The starting design is a 91-residue minibinder directed at a DUF7513 domain-containing protein from Halanaeroarchaeum.

Target sequence, possibly a single domain of the protein: MTNSFLFGIGFRSKTPSFDPDQEIELMVTGKTDEGYIARVGDSILHIEDAPGGAVDTRIRARVIDFDDETHRGTARYIETIGESSF

Starting binder sequence: SELSKEEIKEIKRIYKAAKKPVDFLFELAEKMGDVMLYQPRYWSNETIKKYYRILLKVGLSKEEAKRVLIEVAKEMEYDPEIYKKVEKVLQ

Co-folded model of the target and the binder:
């Protein structure tokens, strides 16, 4: 727990939440025995259907589910992209 | 990609409503579906320059914009190499 003695500085949650069907652009950050993952702050999304070699690529994915208590969820790969469209 | 007049107006509206420039960036990124602010370890030079230009557009000075980006990186990850990259890219 980062304590609140940083009062007065821009405090923001390190565990973003995601809604089902939300489309997001993110970096795939790792691979486990169970497949690819993206660490987004302190939240983790397991990335379904990502192509081989996806680690360190920017992708678009659709969120399937996300558990606000564990800060873990799944998203399905849509496509590999370059820089953000924004 | 160049922002439309309508996009610039919306970005400025978000900025006006935000308590601090850091909050503005996170709200803007959320609206755009871009979570790179949570992944500072993976910021490309283009990502750094994109958000820097947005901060300048809403009225920050060059020094203020740079410090905001470092503040984001500190909030999300504690890694001096990220700070060095921001300084190098924006010098």
């Amino acid at each position: 727990m980062t304590n609140s003695f940083l009062f007065g500085i821009g405090f923001r949650s390190k565990t973003p939440s995601f809604d089902p069907d939300q489309e997001i652009e993110l970096m795939v950050t790792g691979k486990t025995d169970e497949g690819y993952i993206a660490r987004v702050g302190d939240s983790i999304l397991h990335i379904e259907d990502a192509p081989g070699g996806a680690v360190d690529t920017r992708i678009r994915a659709r969120v399937i589910d996300f558990d606000d208590e564990t800060h873990r969820g799944t998203a399905r790969y849509i496509e590999t992209i370059g820089e953000s469209s924004f | 990609s160049e922002l439309s007049k309508e996009e610039i107006k919306e970005i400025k509206r978000i900025y006006k409503a935000a308590k601090k420039p850091v909050d503005f960036l996170f709200e803007l990124a959320e609206k755009m579906g871009d979570v790179m602010l949570y992944q500072p370890r993976y910021w490309s030079n283009e990502t750094i320059k994109k958000y820097y230009r947005i901060l300048l557009k809403v009225g920050l000075s060059k020094e203020e914009a740079k410090r905001v980006l470092i503040e984001v990186a500190k909030e999300m990850e504690y890694d001096p190499e990220i700070y060095k990259k921001v300084e190098k890219v924006l010098q």

The binder's loop between helices 2 and 3 lies along a target strand, where G33 and V35 form backbone hydrogen bonds with target E25. Further along the loop, Y38, Q39 and Y42 cover a surface that includes target P16, M27, T29 and V40. Binder D23 and F26 meet target R12, while L28, M32, K50 and I54 gather around the target's terminal F86.

All structures and binding effects described here are computed, and none is measured. Each mutant is built on the incumbent, the best design up to that point, and its substitutions are carried forward only if it does better.

The pair M32->K and M36->L is predicted to help binding greatly. K32 rests against target F86 as the methionine did, whereas L36 only grazes target M27 and R58, which M36 lay against. The pose shifts, bringing binder A29 onto F86 and letting binder D34 hydrogen-bond to target S84. The gain may come from this reseating, though neither substitution can be credited alone. This mutant becomes the incumbent.

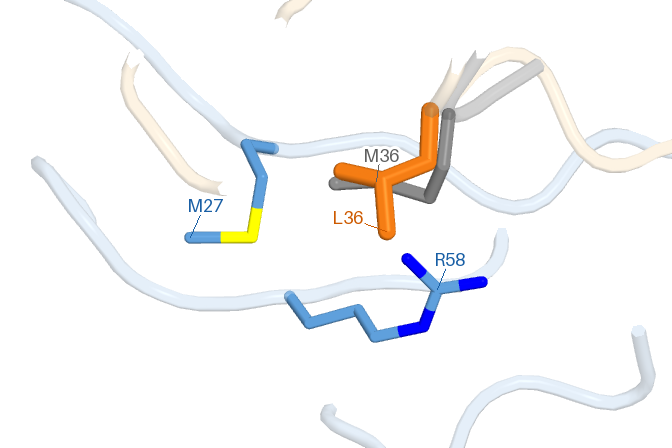
M36->L beside target M27 and R58, with the old side chain in gray, the new one in orange and target residues in blue. Dashes in these pictures mark polar contacts in a single prediction; the text follows the consensus of the predictions, so the two can differ.

F26->L with V35->P sharply weakens predicted affinity. L26 loses the phenylalanine's contact with target R12. P35 still touches target F18, L26 and V40, but proline has no amide hydrogen to donate, and the backbone bond to target E25 disappears. Binder L28, A29 and Y51 also leave target F86, so several losses could contribute.

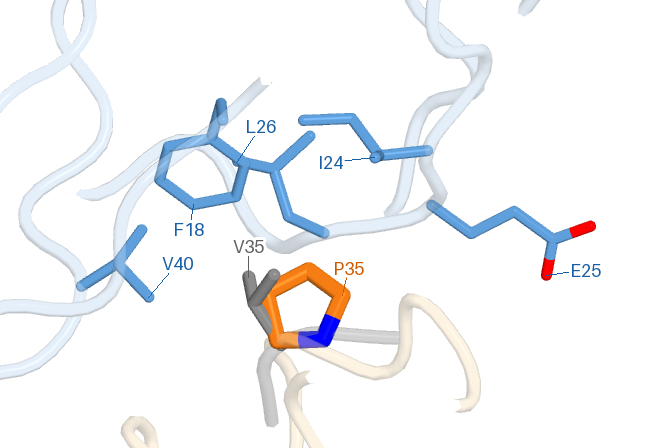
V35->P with target F18, I24, E25, L26 and V40.

With M76->F, binding is expected to decrease relative to the incumbent. The ring keeps the methionine's contact with target K14 and also reaches target G41, while binder A29 loses target F86. A rigid ring may fit here less well than a flexible chain, but the contacts offer no clear explanation.

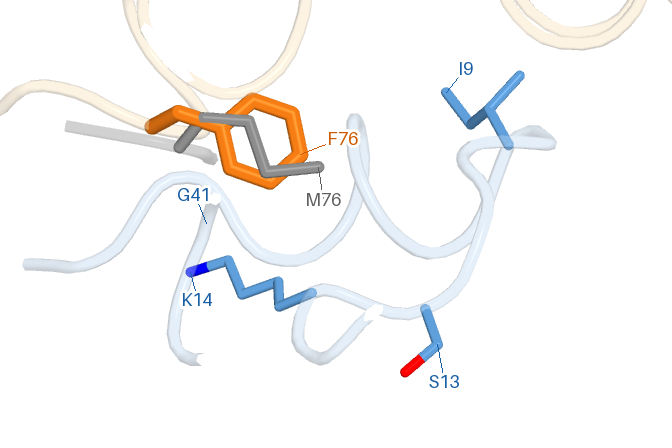
M76->F near target I9, S13, K14 and G41.

Swapping in L28->I and E75->F gives a weaker binder in the model. F75 extends the glutamate's contact with target I9 to R12 and K14, and forms a backbone hydrogen bond with K14. However, I28 only brushes target F86, binder V35 loses target F18, and binder Y42 loses its hydrogen bond to target D56. These losses may outweigh the added surface.

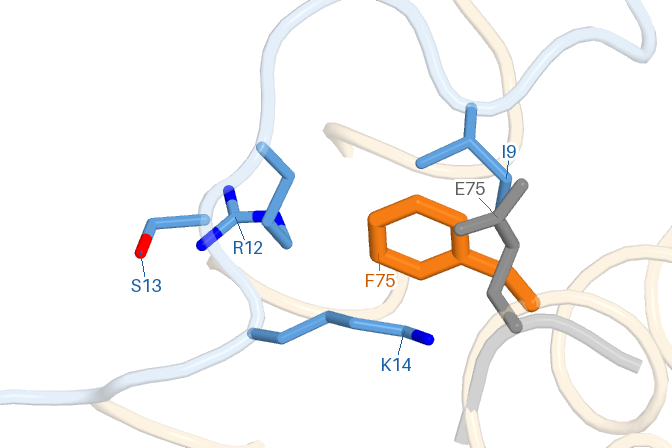
E75->F with target I9, R12, S13 and K14.

The binder bearing Y42->R and E71->G is predicted to engage the target less tightly than the incumbent. R42 stays against target M27 and T29, bonds to the T29 backbone, and replaces the tyrosine's packing and hydrogen bond at target D56 with a salt bridge. G71 gives up only a marginal contact with target I9, though glycine tends to destabilize helices. Binder D34 also loses its bond to target S84. Either substitution could be responsible.

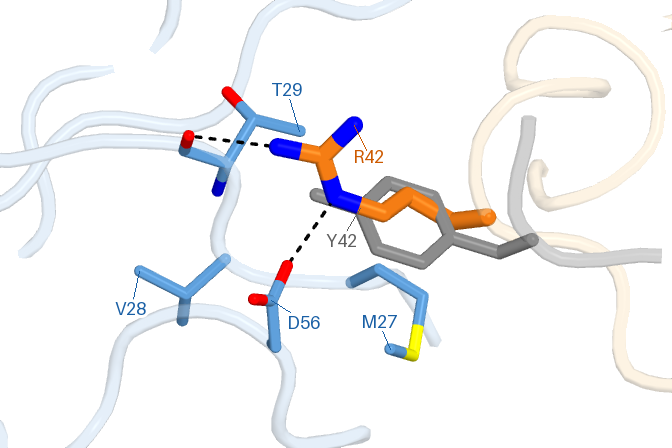
Y42->R beside target M27, V28, T29 and D56.

Against the incumbent, L28->Q likely loses on predicted binding. The leucine lies against target F86, whereas the glutamine makes no lasting contact with the target. Because this substitution comes alone, it suggests that the phenyl ring of F86 is better served by a nonpolar neighbor at this position.

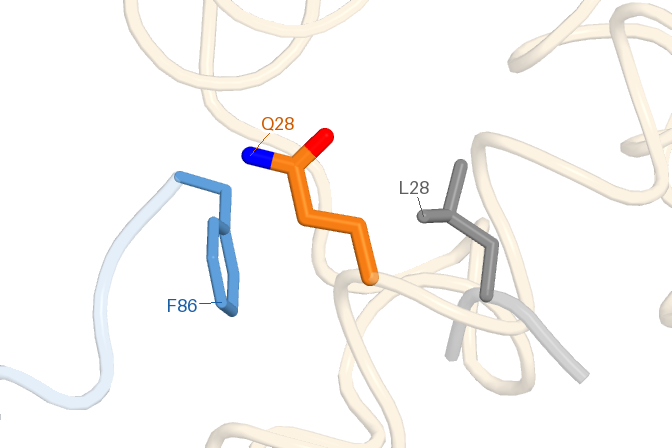
L28->Q next to target F86.

D34->R with Y78->T appears to hurt computed binding severely. In the incumbent, D34 forms a salt bridge with target R58, hydrogen-bonds to target S84 and touches target F86, despite lying near the like-charged target E25. Y78 hydrogen-bonds to target D42. The mutant cannot be placed reliably, so its contacts are unknown. Repulsion between the new arginine and R58 is plausible, as is a cost from removing the tyrosine.

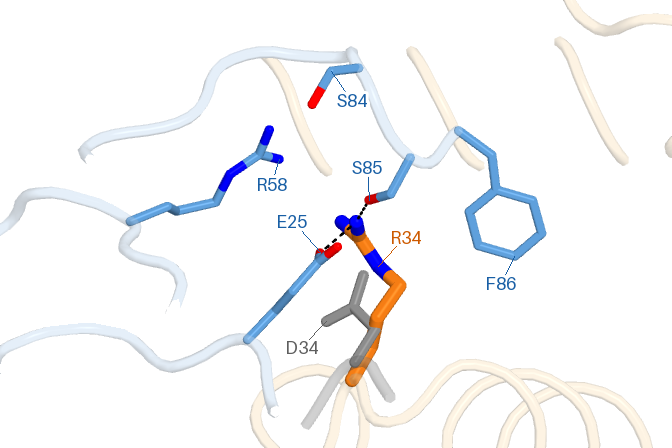
D34->R with target E25, R58, S84, S85 and F86.

The combination of P21->W, L28->I and V68->Y leaves predicted affinity about as it is. W21 and Y68 reach target F11 and F7, respectively, from positions that had no consistent contact, and I28 keeps hold of target F86. The contacts do not show why the extra aromatic surface brings no net gain. The incumbent stays.

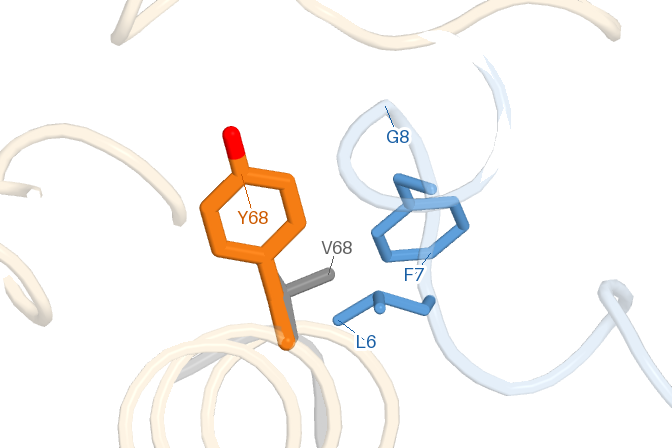
V68->Y near target L6, F7 and G8.

With V35->Y, binding is expected to increase. The valine touches target F18, L26 and V40. The tyrosine gives up L26, keeps the other two, extends to target P16 and I24, and hydrogen-bonds to target Q22, all while preserving the backbone bond to target E25. A large ring with a polar tip seems well suited to a hydrophobic patch with a polar rim. This mutant is the new incumbent.

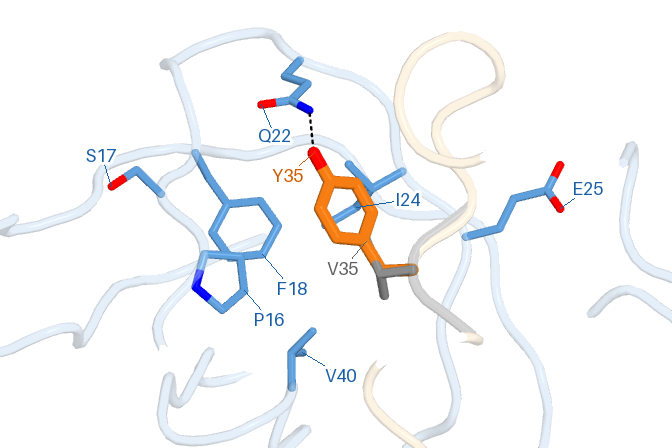
V35->Y among target P16, S17, F18, Q22, I24, E25 and V40.

Introducing E30->Q, K50->S and D79->P yields a stronger binder in the model. Q30 loses the glutamate's salt bridge to target R12, and S50 retains little of the lysine's packing and hydrogen bonding at target F86. Position 79 has no regular target contact before or after. The pose shifts, however: binder E75 trades its salt bridge with target K14 for one with R12, and binder E77 settles against K14. The benefit thus seems indirect and cannot be assigned to one substitution. All three are carried forward.

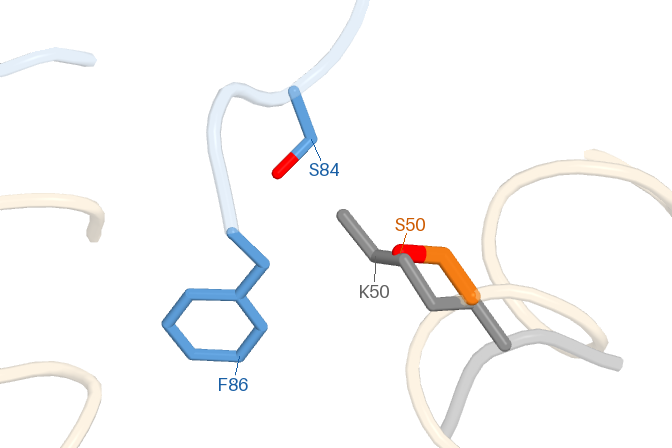
K50->S beside target S84 and F86.

The binder carrying F26->Y, R41->H and E75->S is predicted to hold the target less tightly than the incumbent. Y26 moves from target R12 to K14, H41 loses the arginine's salt bridge to target D56, and S75 only skims the target where the glutamate paired with R12. Binder D23 also loses its bridge to R12. The loss of charge pairing is a plausible cause.

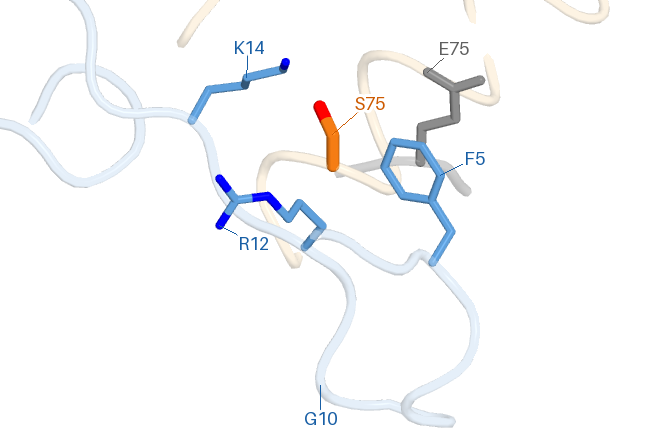
E75->S near target F5, G10, R12 and K14.

Y35->W with M76->R likely loses to the incumbent on computed binding. W35 covers the hydrophobic patch and keeps the backbone bond to target E25, but lacks the tyrosine's hydrogen bond to target Q22. R76 leaves target R12 and K14, against which the methionine lay, perhaps because like charges repel. In the shifted pose, binder Y42 also parts from target D56.

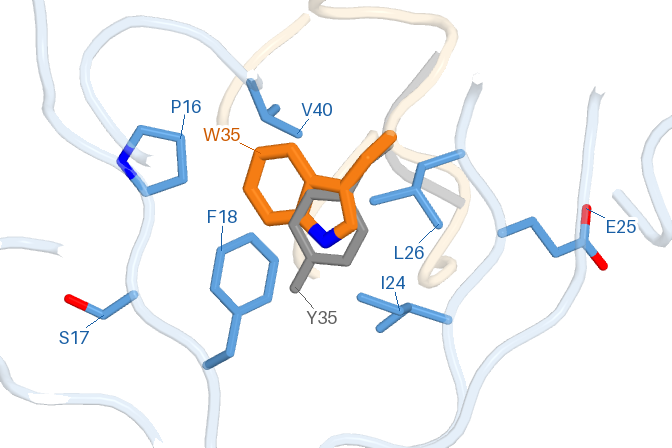
Y35->W with target P16, S17, F18, I24, E25, L26 and V40.

The set K32->R, Y35->W and E77->Y seems to hurt predicted binding. R32 leaves target F86, W35 again misses target Q22, and Y77 replaces a salt bridge to target K14 with a hydrogen bond. The pose shifts, and both G33 and W35 lose their backbone bonds to target E25. Tryptophan still covers the patch, so the missing polar contacts may matter more, although the three substitutions cannot be separated.

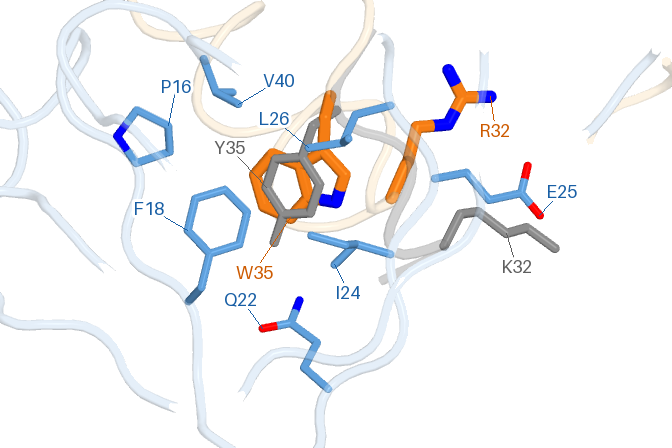
Y35->W and K32->R, with target P16, F18, Q22, I24, E25, L26 and V40.

F26->M with Y42->R greatly weakens modelled affinity. Like leucine earlier, methionine at position 26 fails to keep contact with target R12, consistent with a preference for a flat ring against the arginine. R42 again trades the tyrosine's contacts with target D56 for a salt bridge, and binder Y38 loses its packing against target G41. The share of each substitution is unresolved.

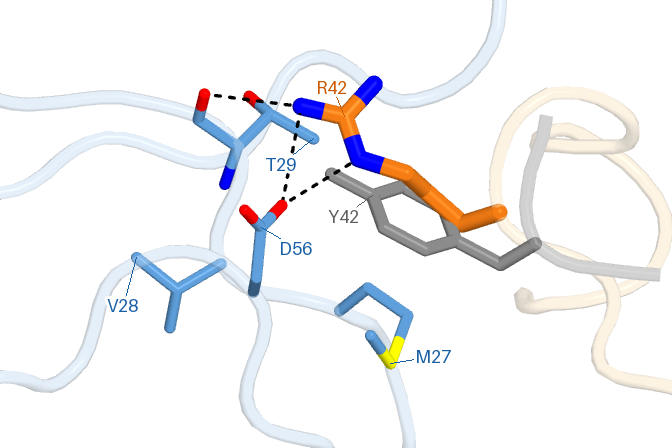
Y42->R against target M27, V28, T29 and D56.

Once L28->Q and M76->A are introduced, binding is expected to fall far below the incumbent's. Q28 again lets go of target F86, and alanine is too short to replace the methionine against target R12 and K14. The pose shifts and binder Y42 loses target D56. L28->Q was unfavorable alone in an earlier incumbent, and removing the methionine probably adds to the cost.

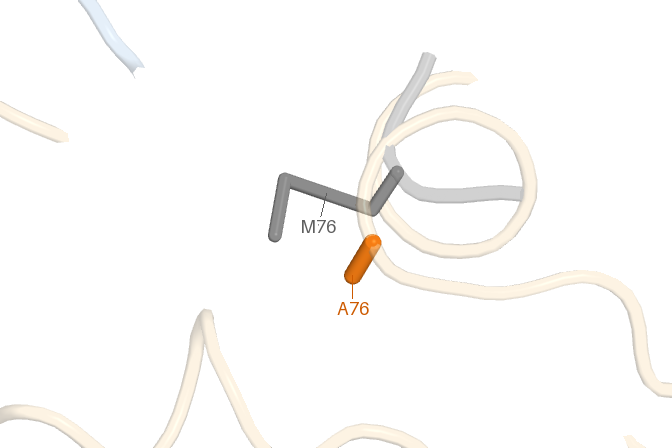
M76->A, with the old binder laid onto the new pose and no target residue close enough to be drawn.

Swapping in L28->I and E77->L leaves a much weaker binder by prediction. I28 keeps contact with target F86, but L77 cannot form the glutamate's salt bridge and hardly reaches target K14. Binder M76 loses K14 as well. Since L28->I also appeared in a mutant that tied, the loss at K14 is the likelier cause, though it is not isolated.

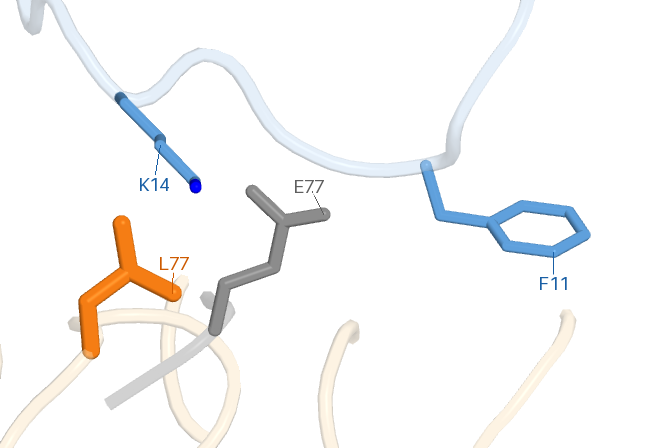
E77->L near target F11 and K14.

The binder bearing G33->A, D34->L and E77->R is predicted to engage the target far less tightly. A33 loses the glycine's backbone bond to target E25, as does binder Y35 in the shifted pose. L34 forfeits the aspartate's links to target R58 and S84. R77 abandons target K14 for a salt bridge with target D42, which apparently does not offset the disrupted strand pairing and lost charge pairs.

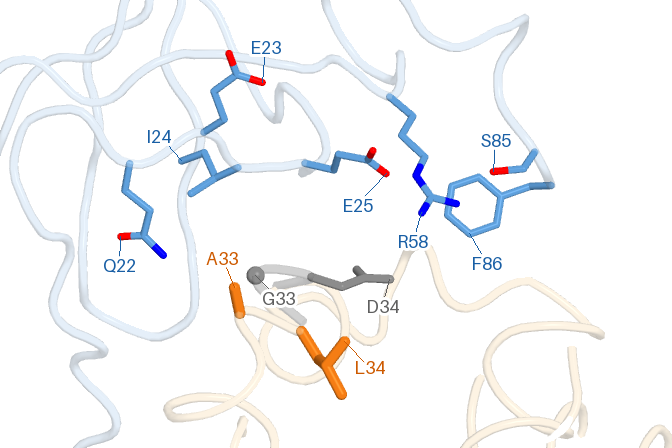
D34->L and G33->A, with target Q22, E23, I24, E25, R58, S85 and F86.

Against the incumbent, L25->H, K32->R and D34->E together likely lose by a wide margin on predicted binding. Position 25 has no stable target contact in either form, and R32 again leaves target F86. E34 touches F86 but loses the aspartate's bonds to target R58 and S84, suggesting that length matters here as well as charge. The pose shifts, and binder D23 and E75 both lose their salt bridges to target R12.

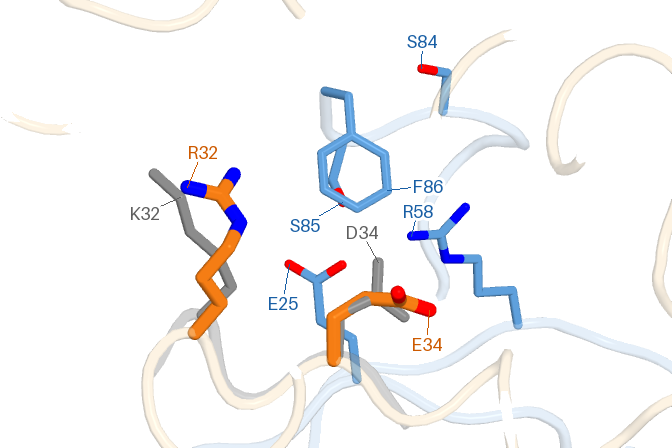
D34->E and K32->R, with target E25, R58, S84, S85 and F86.

The best design overall carries E30->Q, M32->K, V35->Y, M36->L, K50->S and D79->P. It is predicted to bind far better than the starting design, and its interface is modelled with confidence.

Final binder sequence: SELSKEEIKEIKRIYKAAKKPVDFLFELAQKKGDYLLYQPRYWSNETIKSYYRILLKVGLSKEEAKRVLIEVAKEMEYPPEIYKKVEKVLQ

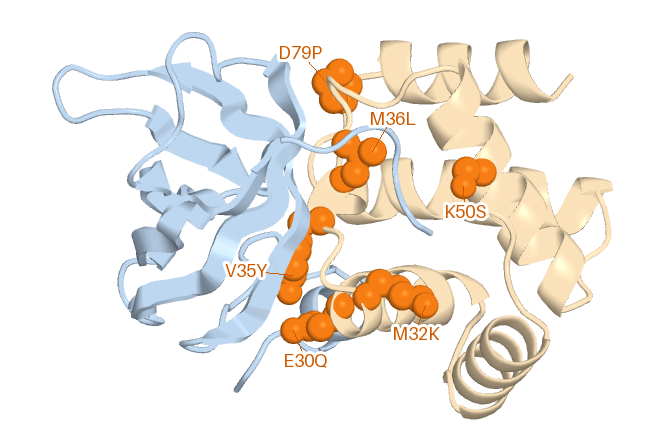
The whole final complex, with the target in pale blue, the binder in pale orange and side chains that differ from the start as orange spheres.

The predictions favor a binder whose central loop pairs with the backbone of target E25 through positions 33 and 35. Position 35 does best as tyrosine, which covers target F18, I24 and V40 and bonds to Q22. Aspartate at 34 links target R58 and S84. Binder Y38 and Q39, never varied, add hydrogen bonds to the target backbone, while R41 and Y42 hold target D56.

On either side of this loop, target F86 favors a nonpolar side chain such as leucine at binder position 28, with K32 and Y51 alongside. The basic target residues R12 and K14 favor acids at binder positions 23, 75 and 77, together with phenylalanine at 26 and methionine at 76.

The predictions disfavor glutamine at 28 and phenylalanine at 76, each tested alone. On the less direct evidence of combined substitutions, they also disfavor proline or tryptophan at 35, arginine at 32 or 42, and replacement of F26, G33, D34, E75 or E77. Added hydrophobic surface does not appear to compensate for lost backbone pairing or well-placed charges.